Designing a minibinder for a DUF4404 family protein

The starting design is a 92-residue minibinder that rests two helices against its target, a DUF4404 family protein from Halobacteriales.

Target sequence: MTDDRTELREAAERLDSVRDDSSDDETRERLESLAERLRTMADAERGPDHGQLARLEHNLQDVQSNLDDEQAERVQAALGDVRSYRETVEGV

Starting binder: SSLPDRIRRAFSVLFYISKELGLGSSDEIYREAGRLYDKDYQRVIKEKRVSRRFLRKLLRILEKFYEKYRGRITEEEREALRDLIRYFRRVA

Predicted starting complex, target first:
């Protein structure tokens, strides 16, 4: 059974959901790009390290600041998934 | 180690140290690193091709980052940056 990095995939699904509910083209493109990056990290032979995750968290926090409260809360949940994954990454 | 491994490590070190120093969008060097990572590097990962222009941009960022922050980071972090700079000076 292959490790599929469930937290990263769950985060990507949450971002897809927010994208589908967003009417702003720039925000939709940004959410789509971050979801794709999460799936790429989940599919990669070598999972993301602390530095890559730090950059991802930054980007999630930045997009979150441009959303209404309900959408921002859903992105906060995705950020929680990423942080949970980060707890499993060695070297901390 | 391979060129792809060195590129990955360069970003990892840059973003790890940036997090430790509390750097963000107000910092010009952090913005440059972020743009290179979020756009050009993601294309490198997808297409599996690295240009000399990309390598020169990364080298410039590493050199500026080291010069600006060498006094605020650990000796281990300085050595990691110097090693990367030495490597990229040879290949870029």
């Amino acid at each position: 059974m292959t490790d599929d990095r469930t937290e990263l995939r769950e985060a990507a699904e949450r971002l897809d959901s927010v994208r589908d509910d967003s009417s702003d083209d720039e925000t939709r493109e940004r959410l789509e790009s971050l979801a794709e990056r999460l799936r790429t990290m989940a599919d990669a032979e070598r999972g993301p390290d602390h530095g890559q995750l730090a950059r991802l968290e930054h980007n999630l926090q930045d997009v979150q600041s441009n959303l209404d409260d309900e959408q921002a809360e859903r992105v906060q949940a995705a950020l929680g998934d990423v942080r949970s994954y980060r707890e499993t990454v060695e070297g901390v | 180690s391979s060129l792809p491994d060195r590129i990955r490590r360069a970003f990892s070190v840059l973003f790890y140290i940036s997090k430790e120093l509390g750097l963000g969008s107000s910092d010009e060097i952090y913005r440059e690193a972020g743009r290179l990572y979020d756009k050009d590097y993601q294309r490198v990962i997808k297409e599996k091709r690295v240009s000399r222009r990309f390598l020169r941009k990364l080298l410039r960022i590493l050199e500026k980052f080291y010069e600006k922050y060498r006094g605020r980071i650990t000796e281990e972090e300085r050595e990691a940056l110097r090693d990367l700079i030495r490597y990229f000076r040879r290949v870029a």

All structures and binding outcomes here are computed, not measured.

The binder's first helix runs along the target loop from Arg46 to Asp49 and onto the helix beyond it. Its second helix faces target Arg37, Arg55, His58 and Asn59. Each variant alters the binder and is compared with the baseline, the best design so far.

Binder Phe15 lies against target Gly51 and Arg55. Would tyrosine in its place help or hurt the interaction?

Prediction: It hurts badly, and Phe15 stays. No reliable bound arrangement emerges. The added hydroxyl may be hard to accommodate against the target helix.

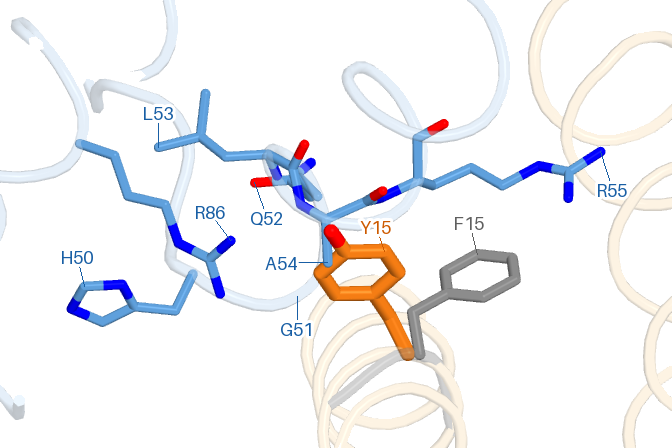
Tyrosine (new, orange) in place of Phe15 (old, gray), overlaid on the baseline pose near target Gly51 and Arg55 (blue). Here and below, any dashes link polar atoms that lie close in one sampled model; some don't hold up in repeat predictions, and the text doesn't count them.

Binder Asp38 forms salt bridges with target Arg37 and Arg55 and a hydrogen bond with Asn59. Does tyrosine in its place cost any binding?

Prediction: Yes, a great deal, so Asp38 remains. The binder cannot be placed with confidence, probably because a bulky neutral ring cannot replace a negative charge between two arginines.

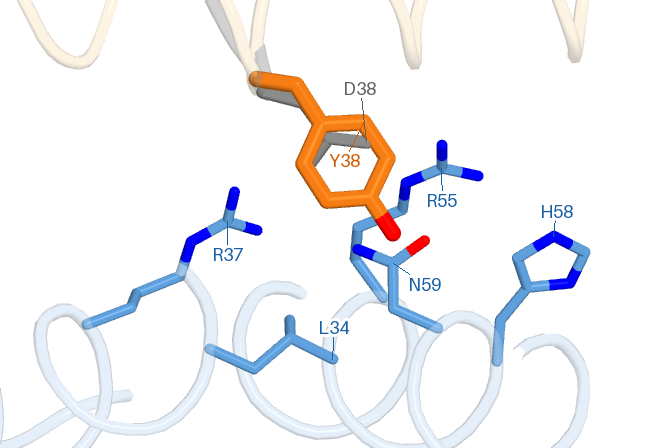
Tyrosine in place of Asp38, overlaid on the baseline pose near target Arg37, Arg55 and Asn59.

How does tryptophan in place of binder Phe15, the ring on target Gly51 and Arg55, stack up against the baseline?

Prediction: Behind it, and it is dropped. Tryptophan touches the same residues, but binder Lys19 loses its salt bridge to target Glu57. The larger ring may fit less snugly.

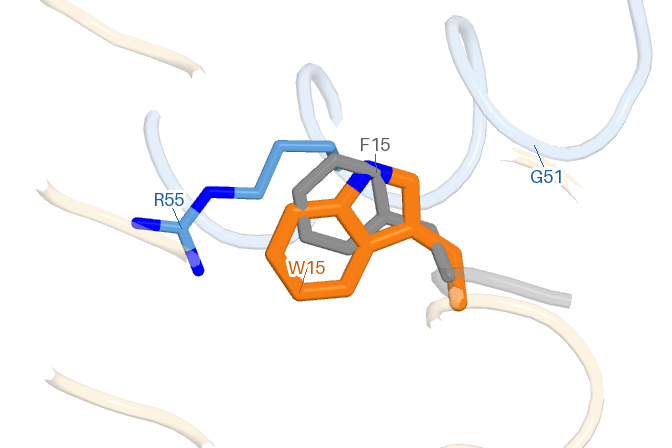
Tryptophan in place of Phe15, with target Gly51 and Arg55.

Ser25, in a binder loop, only grazes target His58. Would proline in its place help or hurt?

Prediction: It hurts greatly and is set aside. The complex has no dependable pose. So faint a contact hardly explains this, but proline's rigid backbone may distort the loop between the two contacting helices.

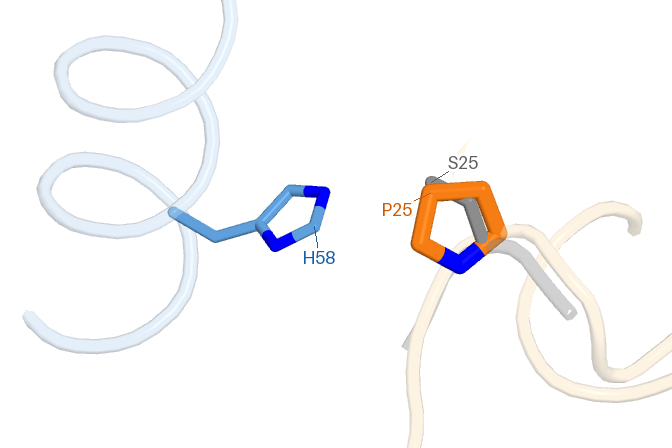
Proline in place of Ser25, with target His58.

Ile7 and Glu20, on the binder's first helix, make no lasting target contact. Does leucine in place of Ile7, together with lysine in place of Glu20, cost any binding?

Prediction: No, binding improves, and both substitutions enter the baseline. Neither new residue steadily touches the target, so their contacts do not explain the gain, and neither can be credited alone.

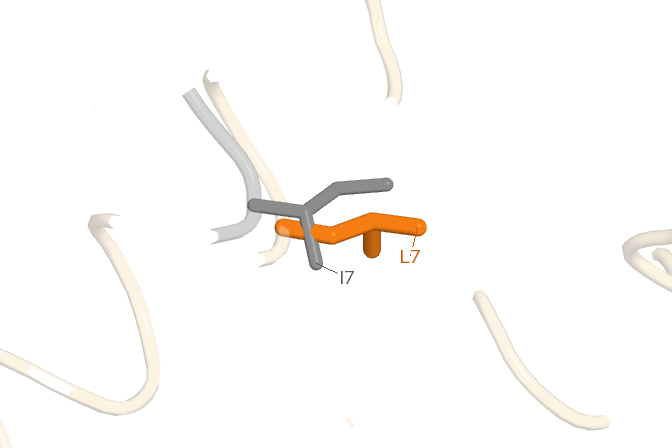
Leucine in place of Ile7, with no target residue near enough to draw.

Binder Arg8 lies against target Arg46 despite their like charges, and hydrogen-bonds to Gln52 and the Gly47 backbone. Binder Ser12 hydrogen-bonds to target Asp49. How does glutamate in place of Arg8, with asparagine in place of Ser12, compare with the baseline?

Prediction: Behind it, so neither is kept. Glu8 loses arginine's contacts and sits near the negative target Asp49. Asn12 meets target Asp49 and bonds to the Gly51 backbone, while binder Tyr37 gains contact with target Gln52. Lost packing and charge repulsion are plausible causes, though the two substitutions cannot be separated.

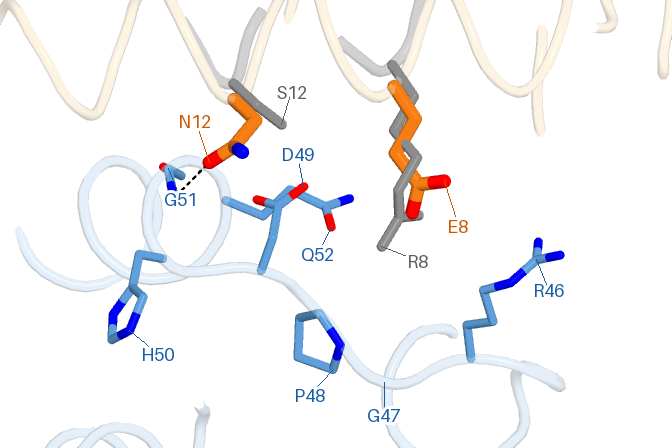
Glutamate in place of Arg8 and asparagine in place of Ser12, with target Arg46 through Gln52.

Would tryptophan in place of binder Arg8, which engages target Arg46, Gly47 and Gln52, help or hurt?

Prediction: Neither, really, and the baseline keeps arginine. Trp8 rests on target Arg46, Asp49 and Gln52, and its backbone hydrogen-bonds to Gln52. Binder Lys19 loses its bridge to target Glu57. The broad ring probably makes up for what is lost.

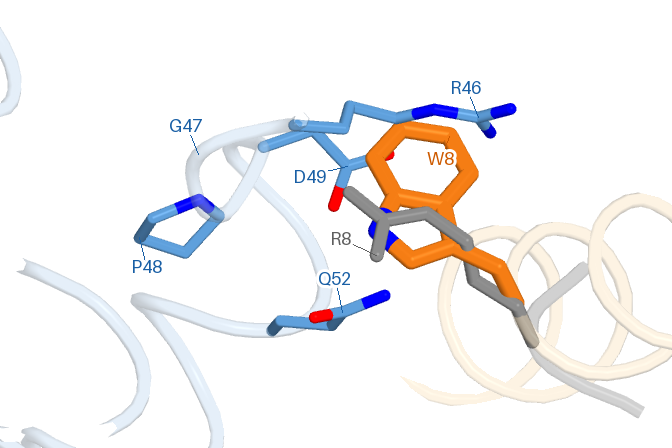
Tryptophan in place of Arg8, with target Arg46, Asp49 and Gln52.

Does serine in place of binder Arg8, with those same arginine contacts at stake, cost any binding?

Prediction: Yes, a large amount, and it is discarded. Ser8 keeps only a hydrogen bond to target Gln52, which binder Tyr37 now also touches. Set beside tryptophan, this suggests that position 8 needs reach and packing more than positive charge.

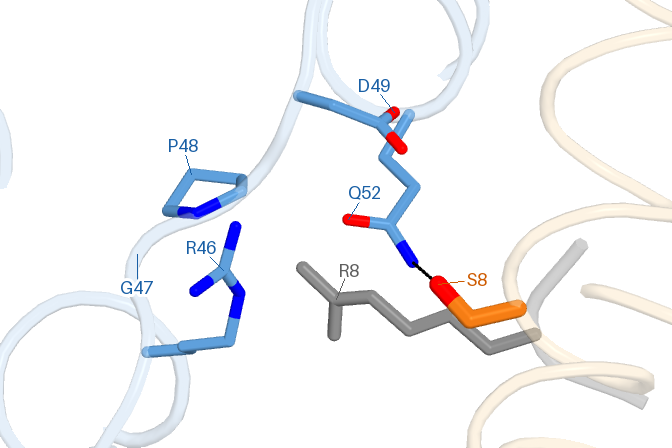
Serine in place of Arg8, with target Arg46, Gly47 and Gln52.

Gly24, in the binder loop, brushes target His58. How does serine in its place stack up against the baseline?

Prediction: Behind it, so glycine stays. Ser24 has no stable target contact, and binder Tyr30 loses its packing against target Arg55. Glycine may allow a turn that positions the second helix.

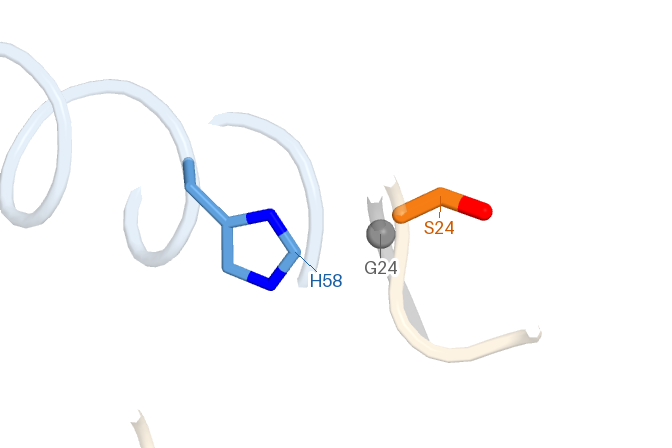
Serine in place of Gly24, with target His58.

Binder Tyr30 both packs against and hydrogen-bonds to target Arg55 and His58, while binder Ser12 bonds to target Asp49. Would glutamine in place of Tyr30, with asparagine in place of Ser12, help or hurt?

Prediction: The pair hurts and is dropped. Gln30 scarcely reaches Arg55. Asn12 again meets target Asp49 and the Gly51 backbone, and binder Tyr37 picks up target Gln52. Losing the ring is a likely cause, but Asn12 may share responsibility.

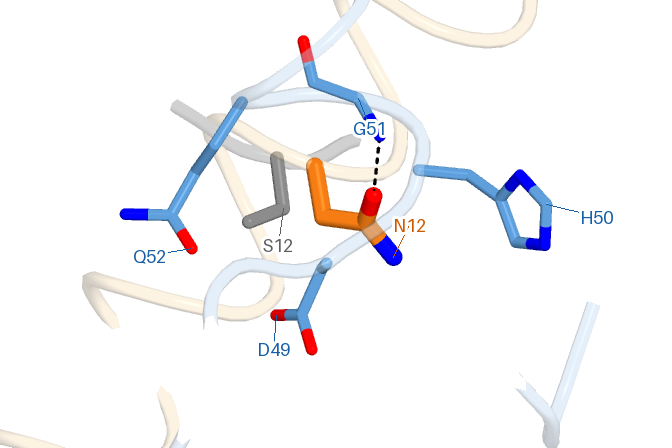
Asparagine in place of Ser12, with target Asp49 through Gln52.

Binder Lys19 touches target Ala54, pairs with Glu57 and sits near the like-charged Arg86. Binder Arg8 holds the target loop and Gln52. Does isoleucine in place of Lys19, with tryptophan in place of Arg8, cost any binding?

Prediction: Yes, a lot, and the baseline stands. Trp8 packs much as it does alone, Ile19 keeps only Ala54, and binder Tyr30 loses its packing on target Arg55 and its bond to His58. Since tryptophan alone is roughly neutral, suspicion falls on isoleucine or the combination. The missing Glu57 bridge is not enough to explain it, because the tryptophan variant lacks that too.

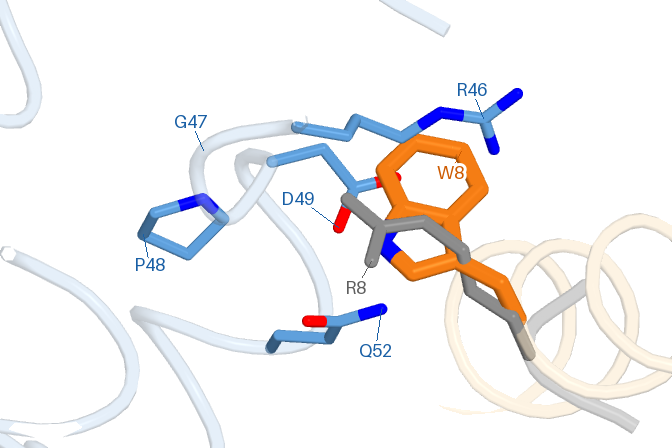
Tryptophan in place of Arg8, with target Arg46 through Asp49 and Gln52.

Binder Arg8 contacts target Arg46, Gly47 and Gln52, and binder Asp38 links target Arg37, Arg55 and Asn59. How does aspartate in place of Arg8, with glutamate in place of Asp38, compare with the baseline?

Prediction: Far behind it, and neither is retained. No convincing complex forms. Asp8 may be too short and repelled by target Asp49, or Glu38 may overshoot its partners.

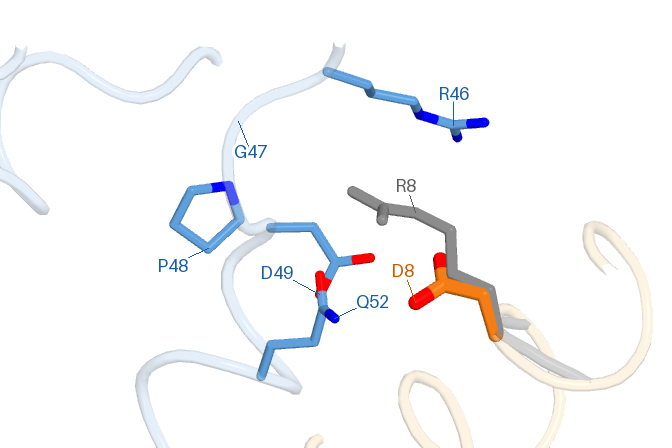
Aspartate in place of Arg8, overlaid on the baseline pose near target Arg46, Asp49 and Gln52.

Binder Tyr37 leans on target Arg55. Would serine in its place help or hurt?

Prediction: It helps, and Ser37 joins the baseline. Serine makes no steady target contact, and the binder shifts. Binder Arg8 and Ser12 now pack against target Asp49, and Ser12 moves its hydrogen bond from there to the target His50 backbone. Binder Phe15 leaves target Arg55, and binder Lys19 leaves target Glu57. Removing the ring may let the binder settle more favorably.

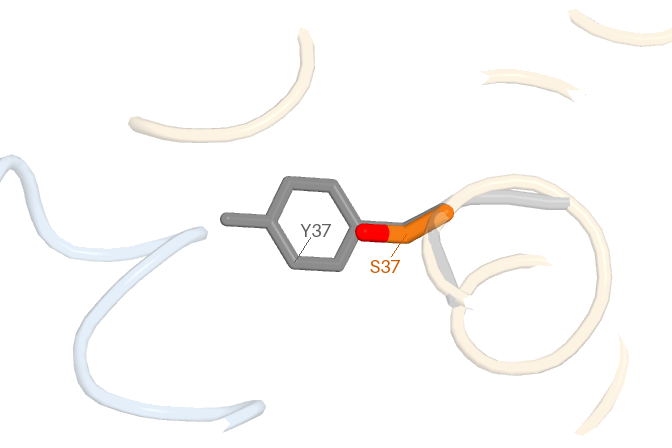
Serine in place of Tyr37, with the old binder overlaid on the new pose and no target residue near enough to draw.

Binder Ser25 now has no regular target contact. Does aspartate in its place cost any binding?

Prediction: Yes, a great deal, so the baseline is unchanged. There is no trustworthy pose, and hence no contacts to explain the loss.

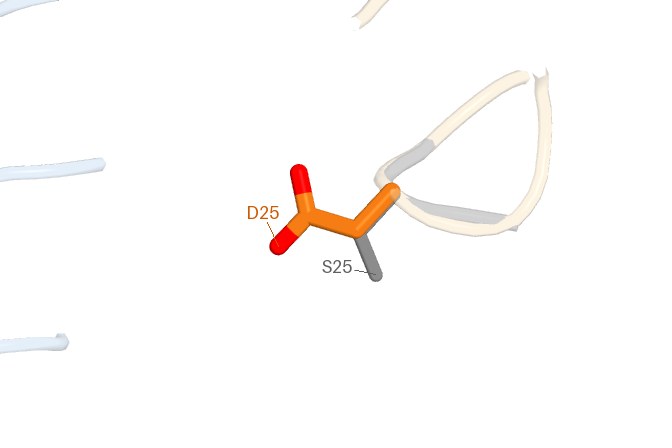
Aspartate in place of Ser25, overlaid on the baseline pose with no target residue near enough to draw.

In this baseline, binder Lys19 lies against target Arg86 and pairs with Glu87, while binder Ser25 remains unengaged. How does glutamate in place of Lys19, with aspartate in place of Ser25, stack up?

Prediction: Ahead of the baseline, and both are carried forward. Glu19 touches target Ala54 and forms a salt bridge with Arg86, while Asp25 hydrogen-bonds to target His58. Each also sits near a target acid, Glu57 and Asp62 respectively. The pose shifts, giving up the contacts gained with Ser37 but restoring binder Ser12's bond to target Asp49, along with Phe15's packing and Tyr30's bond at target Arg55. Since Asp25 alone does poorly, Glu19 appears to make the difference, perhaps by turning repulsion from Arg86 into attraction. Whether Asp25 adds anything is unresolved.

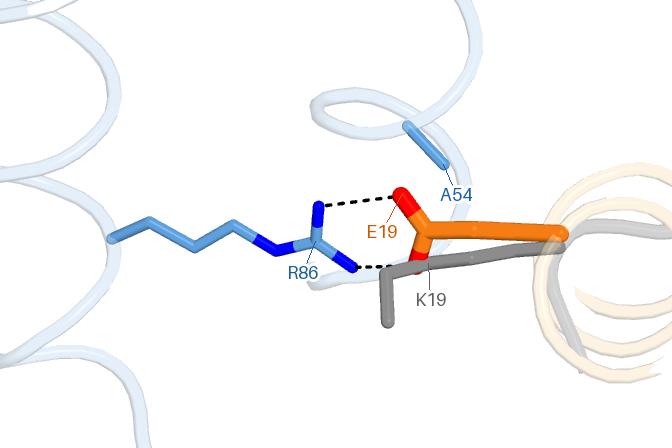
Glutamate in place of Lys19, with the old binder overlaid on the new pose near target Ala54 and Arg86.

Binder Ser12 bonds to target Asp49, and binder Phe15 covers target Gly51 and Arg55. Would tyrosine in place of Ser12, with glutamate in place of Phe15, help or hurt?

Prediction: The pair hurts severely and is rejected. The binder finds no clear placement. Tyrosine may crowd the target loop, or glutamate may bury a charge where a nonpolar ring fits.

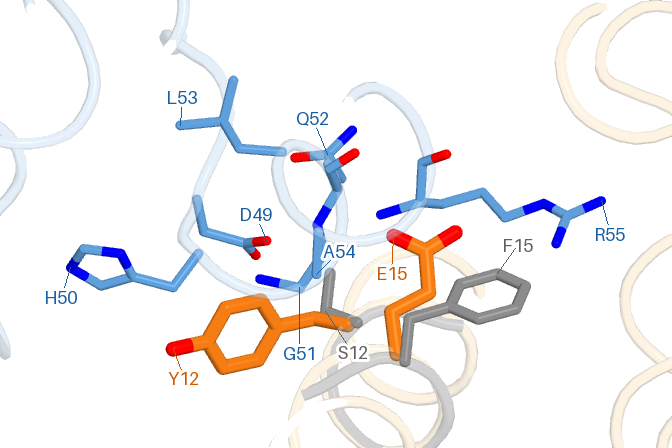
Tyrosine in place of Ser12 and glutamate in place of Phe15, overlaid on the baseline pose near target Asp49 through Arg55.

Binder Phe15 and Tyr30 share target Arg55 and also touch Gly51 and His58, respectively. Does tyrosine in place of Phe15, with asparagine in place of Tyr30, cost any binding?

Prediction: Yes, the loss is large, and neither is kept. Tyr15 lies against target Gly51, Gln52 and Arg55, but Asn30 holds no steady contact, and binder Tyr16 leaves target His50. Both may contribute, since Tyr15 alone harms the starting design and asparagine lacks the reach of Tyr30.

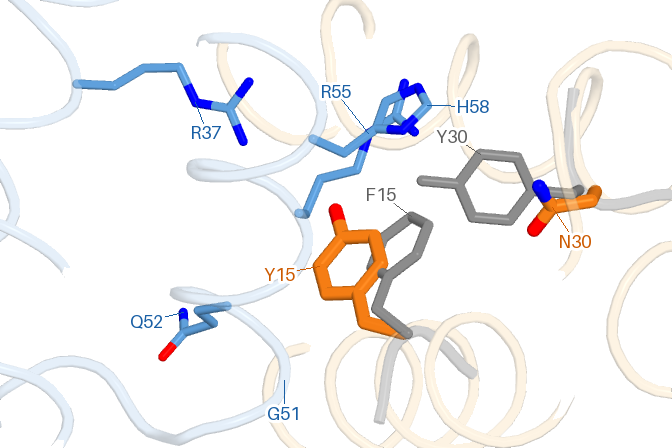
Tyrosine in place of Phe15 and asparagine in place of Tyr30, with target Gly51, Gln52, Arg55 and His58.

The best design overall carries Leu7, Glu19, Lys20, Asp25 and Ser37. It is predicted to bind far better than the start, with a confidently modelled interface.

Final binder: SSLPDRLRRAFSVLFYISEKLGLGDSDEIYREAGRLSDKDYQRVIKEKRVSRRFLRKLLRILEKFYEKYRGRITEEEREALRDLIRYFRRVA

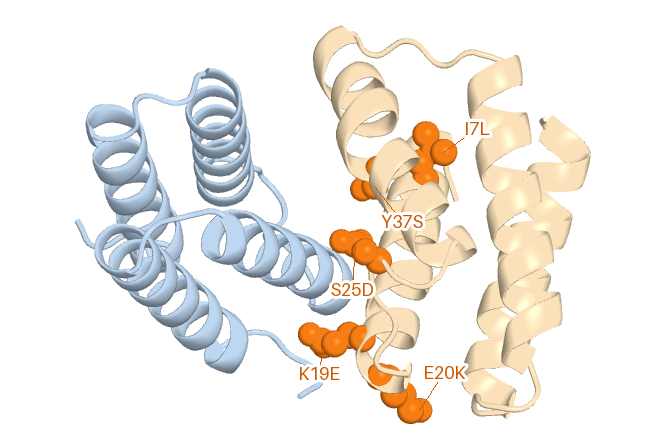
The final complex, with the target pale blue, the binder pale orange and side chains that differ from the start as orange spheres.

The predictions favor two aromatic binder residues around target Arg55: phenylalanine at 15, also covering Gly51, and tyrosine at 30, also engaging His58, though the latter is varied only in pairs. They favor aspartate at 38 between target Arg37 and Arg55, and a large side chain at 8, arginine or tryptophan, along the target loop. Serine at 12 appears to suit target Asp49, and glutamate at 19, accompanied by Asp25, suits target Arg86. Binder Asp5, Tyr16 and Gln42 also contact the target but are untested.

The predictions disfavor enlarging Phe15, shortening Arg8, putting a ring at 38, and altering binder Gly24 or Ser25 in isolation. They prefer serine to tyrosine at 37, so a side chain that touches this target is not always worth keeping.